Client: My starting design is an antibody Fv: VH: QVQLVQSGAEVKKPGASVKVSCKASGYISLPSNVNWMRQAPGQGLEWMGWIWRLIDATTYADKFQGRVTFTLDTSISTAYMELSRLRSDDTAVYYCARIFLDGGKLISYWGQGTLVTVSS VL: DVVMTQSPLSLPVTLGQPASISCRSSQSIDPDDPTNRLHWYLQKPGQSPQLLIYLVSNRFSGVPDRFSGSGSGTDFTLKISRVEAEDVGVYYCMQTLGISLTFGQGTKLEIK

Its target is translation initiation factor IF-1 from Thermus thermophilus: MAKEKDTIRTEGVVTEALPNATFRVKLDSGPEILAYISGKMRMHYIRILPGDRVVVEITPYDPTRGRIVYRK

Folding the sequences together gives this model.
Amino acid sequence: MAKEKDTIRTEGVVTEALPNATFRVKLDSGPEILAYISGKMRMHYIRILPGDRVVVEITPYDPTRGRIVYRK
Amino acid sequence: QVQLVQSGAEVKKPGASVKVSCKASGYISLPSNVNWMRQAPGQGLEWMGWIWRLIDATTYADKFQGRVTFTLDTSISTAYMELSRLRSDDTAVYYCARIFLDGGKLISYWGQGTLVTVSS
Amino acid sequence: DVVMTQSPLSLPVTLGQPASISCRSSQSIDPDDPTNRLHWYLQKPGQSPQLLIYLVSNRFSGVPDRFSGSGSGTDFTLKISRVEAEDVGVYYCMQTLGISLTFGQGTKLEIK
């Protein structure tokens, strides 16, 4: 798990692709969250598929939602 | 409803440390956090940082970095804040709080506050 | 660092009259996540802060409908349609945009 300035980053595996560039992600820490791709990844046309390992930004204030910032 | 019960008021001399406890009446779940705030007499609320069980991590506001430590004992559902090298301007009421969105609603549980007085 | 700036800092109000408190954040909403993570608290004398409004405009359970919130981007407002004696205290806006949690300076509401 890596911490960036003003963000918390953690890893997980995409379990389901959903409409509007959203995804279910099973975090390595255990919970499944709802995540959306970052605008930067969307601008570069990054595709996310079930089974992909991703890096997700999370906050303690909205722990069931995250932002995918990197596809491994 | 979960209640947060904090330890009682403390009087300390400059240079000492204080450890404030914050006990949850219910289970502290994996996604839960504990934020710490303080409020000097007649002043506003000031965030000190958080401890977050999900990622087993802490964050401290820059002002307190190096003087404060947050810990969590999940076996007794109790969070702790320890502030060291106390000085007179650390006199404040200290609060623990759990603040997070659950099902689109904000959960906001606060302890009753712990007055820490630092005087010679 | 997100800075929350409240105005006014002191708000004397005649009982039964409306009140309005503004809050401005130094950062606008994240383009990837348009959720405005701005909340309002009331701290009555001698008490812990209590939640009034979450996510800009949603009243917390048990909060009277004379309280309303609005705004977007960097500018937010709390309104009380008719101030009652029980409304005395300090009002704070609070943001949860990132990993830090930041309060405005507080607005002390009192009956004149």

How does it sit?

Consultant: All structures and binding effects here are model predictions, untested by any assay. Numbering is sequential along each chain; HC and LC mark the binder's heavy and light chains.

The Fv surrounds the target's T59 to P63 loop. HC W50 and W52 lie against target P60, while HC N35, HC F100, LC T96 and LC L101 gather around target Y61.

Client: Trial 1 is HC P31->Y/LC L101->P. The original residues touch target P63 and Y61, respectively. Is the result a worse binder?

Consultant: No, it is predicted to bind better, and becomes the parent sequence. The CDR-H1 tyrosine spans target P31, P63 and T64 and hydrogen-bonds to the E32 backbone, while the proline keeps the Y61 contact. The ring's reach may help, though neither mutation is isolated.

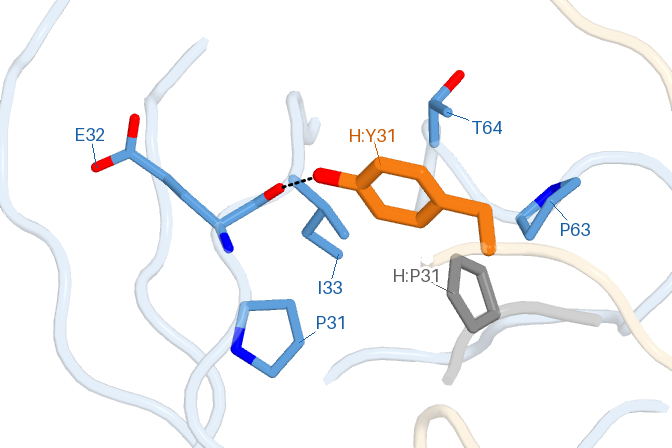
HC P31->Y near target P31, E32, P63 and T64, with the old side chain gray, the new orange and the target blue. Here and below, any dashes link polar atoms that lie close in one sampled model; some don't hold up in repeat predictions, and the text doesn't count them.

Client: Trial 2 is HC L54->I/HC L101->Y. The first leucine contacts target S29 and P31, the second Y61 and D62. True or false: binding changes very little from the parent sequence.

Consultant: False; predicted binding deteriorates, so the parent sequence stays. Tyrosine preserves the old contacts, but isoleucine loses the backbone hydrogen bond to target S29. Its branching may fit poorly, or the tyrosine may be too bulky.

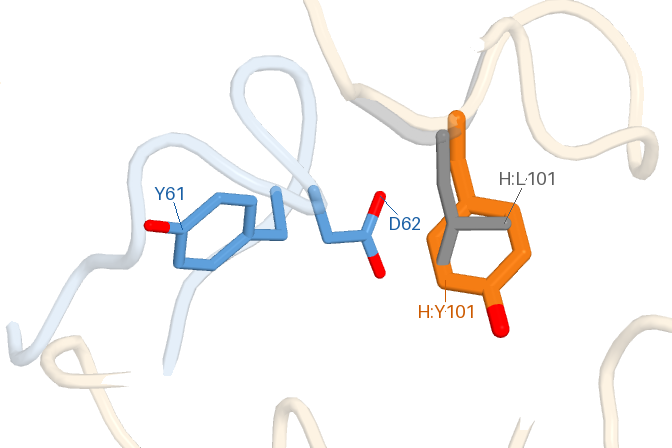
HC L101->Y beside target Y61 and D62.

Client: Trial 3 is LC S28->N/LC S100->T. The first serine has no stable contact; the second grazes target D6. Is the binder less effective?

Consultant: No; equally effective in the model, and the pair is dropped. Threonine hydrogen-bonds to target D6, but LC D32 loses its salt bridge to target R67, possibly cancelling the gain.

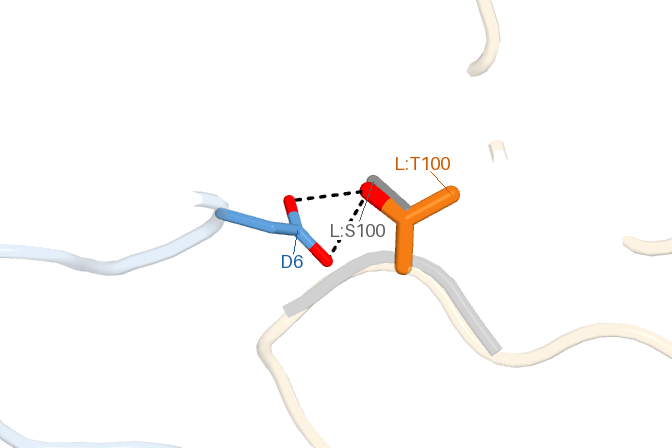
LC S100->T beside target D6.

Client: Trial 4 is LC D32->Q/LC L97->D. The aspartate bonds to target R67 and G39; the leucine brushes K5. Is binding left intact?

Consultant: Yes, essentially untouched in the prediction; the parent sequence stays. The salt bridge to target R67 disappears and LC D97 forms one with target K5, plausibly an even trade.

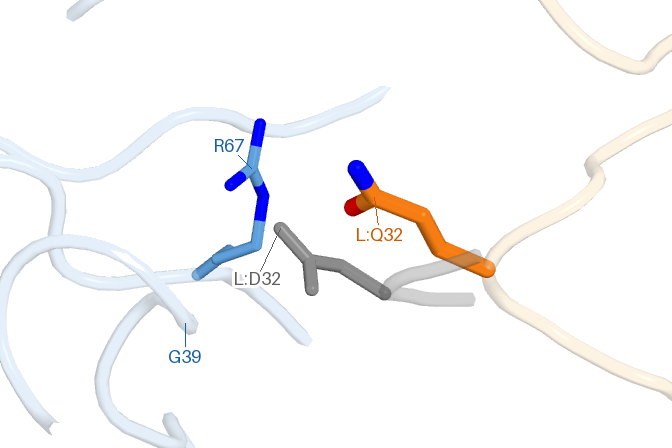
LC D32->Q near target G39 and R67.

Client: Trial 5 is LC S100->R/LC P101->S, in CDR-L3. The serine skims target D6 and the proline rests against Y61. Does this bind worse than the parent sequence?

Consultant: No, it is predicted to bind better, and both mutations carry forward. Arginine lies against target D6 with a backbone hydrogen bond, and serine hydrogen-bonds to target Y61. A small polar partner may suit that tyrosine, though the credit cannot be divided.

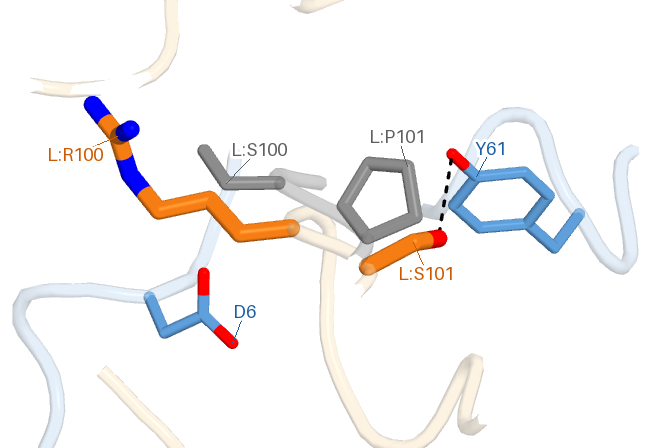
LC S100->R/LC P101->S with target D6 and Y61.

Client: Trial 6 is HC V34->A/HC I55->V. The valine makes no lasting contact; the isoleucine touches target I8 and I58. True or false: binding changes very little.

Consultant: False, though predicted binding deteriorates only slightly; neither mutation is kept. HC V55 holds target I58 but loses I8, and CDR-H1 loses contact with target P31 and E32. Perhaps alanine supports that binder loop less well.

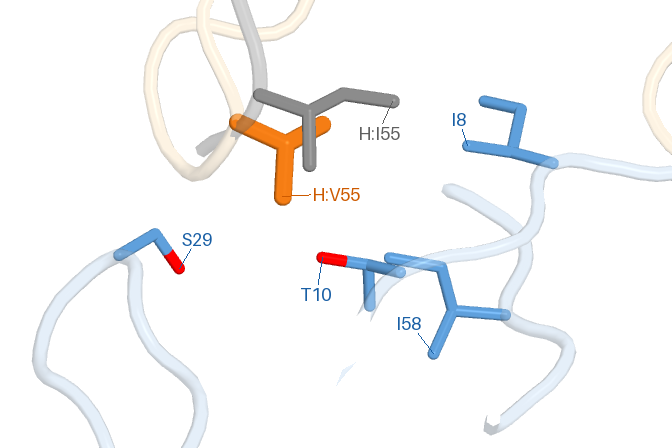
HC I55->V among target I8, T10, S29 and I58.

Client: Trial 7 is HC I55->V/LC P31->G, shortening the same isoleucine and replacing a proline with no steady target partner. Is the binder less effective?

Consultant: No, slightly more effective by prediction, making this the parent sequence. Valine now meets target I8, T10 and I58. Since it appears in both a slight loss and a slight gain, the accompanying mutation probably matters; glycine may let CDR-L1 relax.

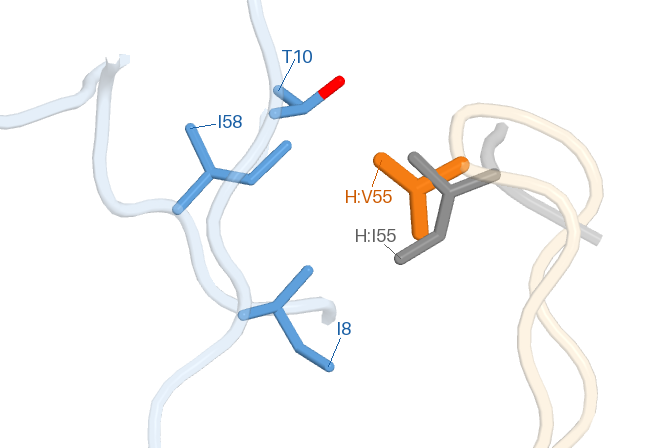
HC I55->V with target I8, T10 and I58.

Client: Trial 8 is HC N33->P/LC G98->S. The asparagine hydrogen-bonds to target P60's backbone; the glycine grazes T59 through Y61. Does binding stay intact?

Consultant: No, the pair impairs modelled binding and is discarded. Proline still touches target P60 but cannot donate that hydrogen bond, a likely cost. Serine makes only glancing contacts.

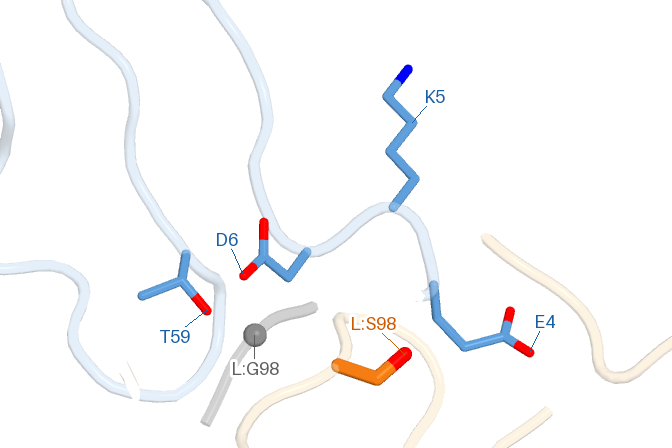
LC G98->S near target E4, K5, D6 and T59.

Client: Trial 9 is HC W50->F/HC V55->H, in CDR-H2. Tryptophan covers target I8, P60 and Y61; valine meets I8, T10 and I58. Is this a worse binder?

Consultant: Yes, it is expected to bind worse, so the parent sequence stands. Phenylalanine loses target Y61, while histidine gives up I8 and T10 and hydrogen-bonds to S29. That polar bond probably cannot repay the lost packing.

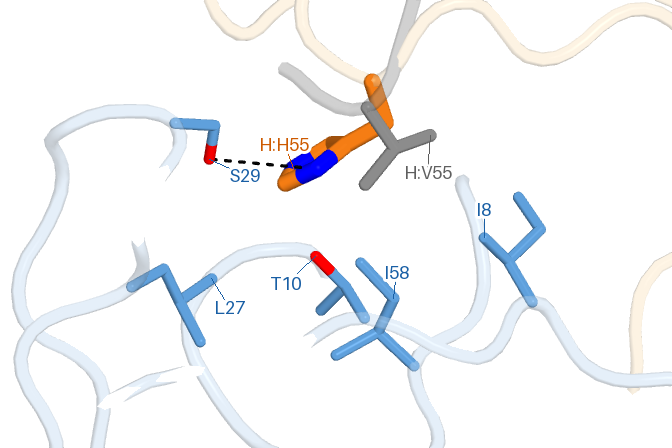
HC V55->H among target I8, T10, L27, S29 and I58.

Client: Trial 10 is HC S29->F/HC S32->G. Neither serine consistently touches the target. True or false: binding hardly changes.

Consultant: False; computed binding deteriorates, and both serines stay. Phenylalanine finds no partner, glycine only brushes target P63, and HC N33 loses target P60. The mutations may reshape CDR-H1.

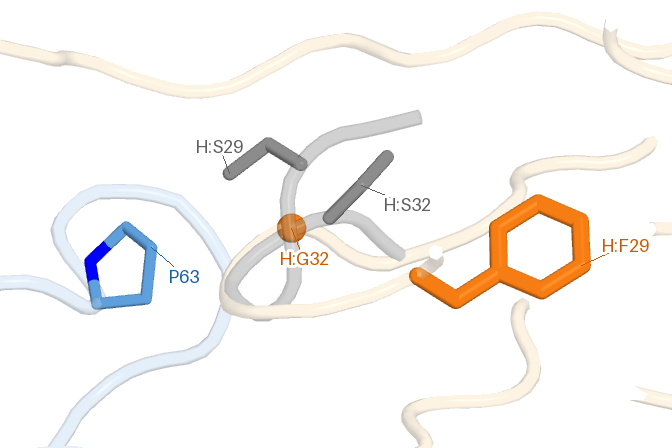
HC S29->F/HC S32->G with target P63.

Client: Trial 11 is HC R53->T/LC L97->F. The arginine has no regular contact; the leucine skims target T59. Is the binder rendered less effective?

Consultant: No; it is predicted to be equally effective, and the parent sequence remains. Phenylalanine settles against target K5, but CDR-H1 loses contacts with target P31 and E32, perhaps offsetting that.

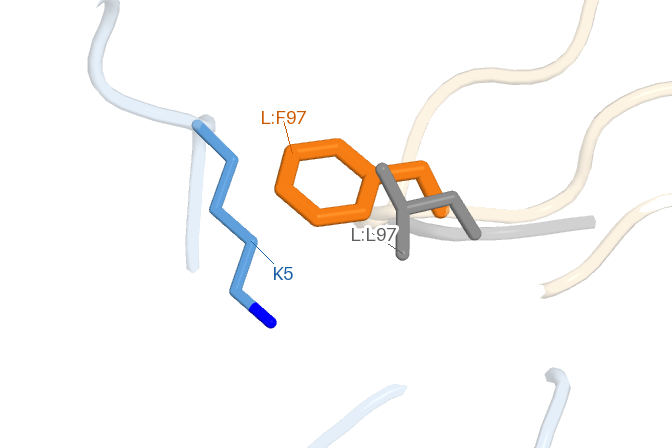
LC L97->F beside target K5.

Client: Trial 12 is HC Y31->S/HC V55->I. Tyrosine reaches target P31, E32, P63 and T64; valine touches I8, T10 and I58. Is binding left intact?

Consultant: Yes, essentially unchanged in the model, and the pair is not adopted. Serine keeps only target P63, and isoleucine touches M1 and I8. New hydrogen bonds from HC T58 and T59 to target K3 may compensate, so the tyrosine seems replaceable here.

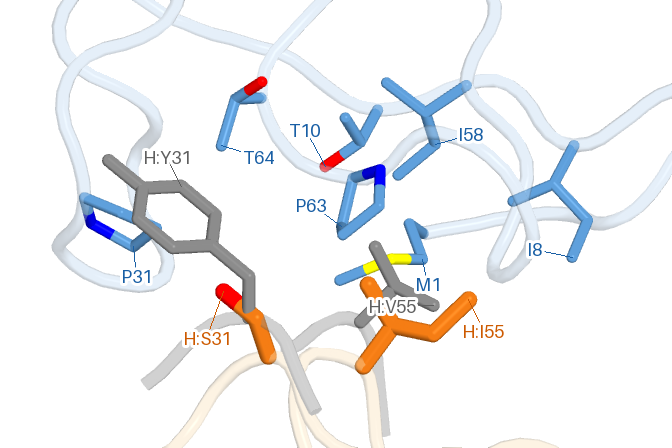
HC Y31->S/HC V55->I with target M1, I8, T10, P31, I58, P63 and T64.

Client: Trial 13 is HC Y31->P/LC R100->S, replacing that same tyrosine and an arginine now only grazing target D6. Does it bind worse than the parent sequence?

Consultant: Yes, predicted binding is worse, and neither mutation stays. Proline scarcely reaches target P63, while serine touches M1. HC N33 also loses its hydrogen bond to target P60, suggesting proline suits this loop poorly, although the LC mutation may contribute.

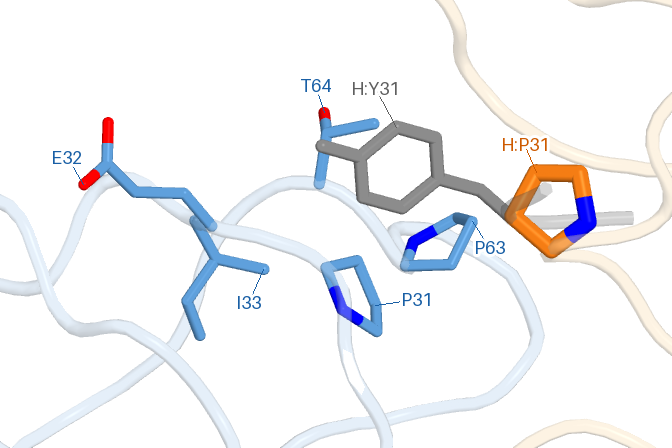
HC Y31->P near target P31, E32, P63 and T64.

Client: Trial 14 is HC Y31->E/LC I99->N. Alongside that tyrosine, it replaces an isoleucine spanning target D6, T7, I8, T59 and P60. True or false: binding changes very little.

Consultant: False; modelled binding deteriorates, and the pair is dropped. Glutamate merely brushes target P31. Asparagine hydrogen-bonds to target D6's backbone but loses I8, T59 and P60. Reduced nonpolar packing at either position could explain it.

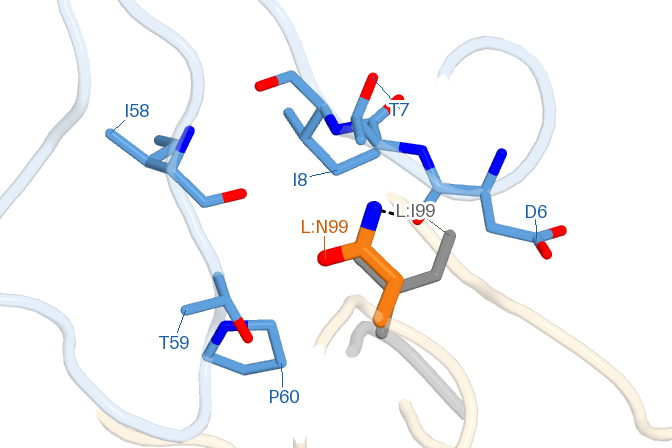
LC I99->N among target D6, T7, I8, T59 and P60.

Client: Trial 15 is LC D33->Q/LC T96->F. The aspartate forms a salt bridge with target R65; the threonine touches Y61. Is the binder less effective?

Consultant: No; equally effective as predicted, so the parent sequence holds. Glutamine gives up the bridge. Phenylalanine contacts target Y61 while HC W50 and I99 lose it, so the larger ring may simply displace existing packing.

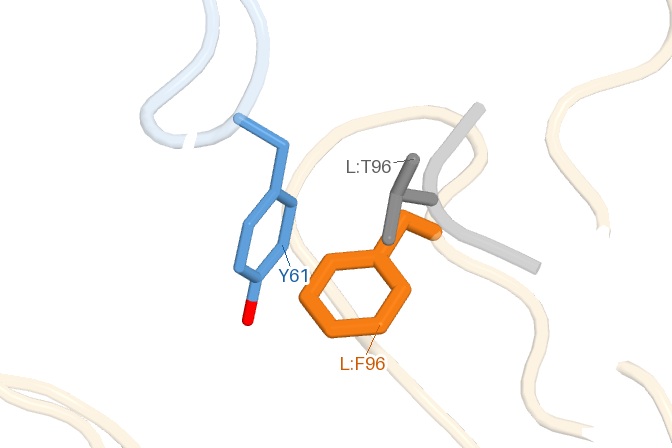
LC T96->F beside target Y61.

Client: Which design is best overall?

Consultant: The one from trial 7, carrying HC P31->Y/HC I55->V/LC P31->G/LC S100->R/LC L101->S. It is predicted to bind far better than the start, with moderate confidence in the modelled interface.

Its sequence is: VH: QVQLVQSGAEVKKPGASVKVSCKASGYISLYSNVNWMRQAPGQGLEWMGWIWRLVDATTYADKFQGRVTFTLDTSISTAYMELSRLRSDDTAVYYCARIFLDGGKLISYWGQGTLVTVSS VL: DVVMTQSPLSLPVTLGQPASISCRSSQSIDGDDPTNRLHWYLQKPGQSPQLLIYLVSNRFSGVPDRFSGSGSGTDFTLKISRVEAEDVGVYYCMQTLGIRSTFGQGTKLEIK

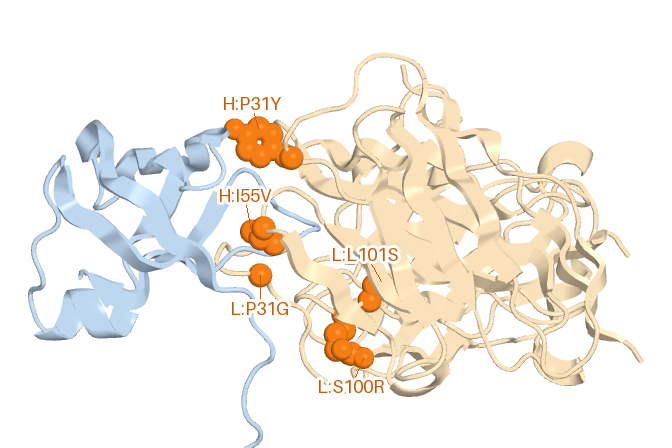
The final complex, with the target pale blue, the binder pale orange and side chains differing from the start as orange spheres.

Client: What does this target want from a binder?

Consultant: The predictions favor enclosing target P60, Y61 and P63 with aromatic HC W50, W52 and F100, supported by hydrogen bonds from HC N33 and N35 and a small polar LC S101, paired with LC R100. Around target I8, they favor aliphatic side chains at HC 55 and LC 99. Toward target P31, they favor HC L54 and Y31, although serine at HC 31 is tolerated alongside HC I55.

They disfavor designs with proline at HC 31 or 33, polar replacements around target I8, a smaller ring at HC 50, or altered CDR-H1 support residues, while the salt bridges from LC D32 and D33 appear dispensable. Because the mutations come in pairs, each single-position preference remains an inference.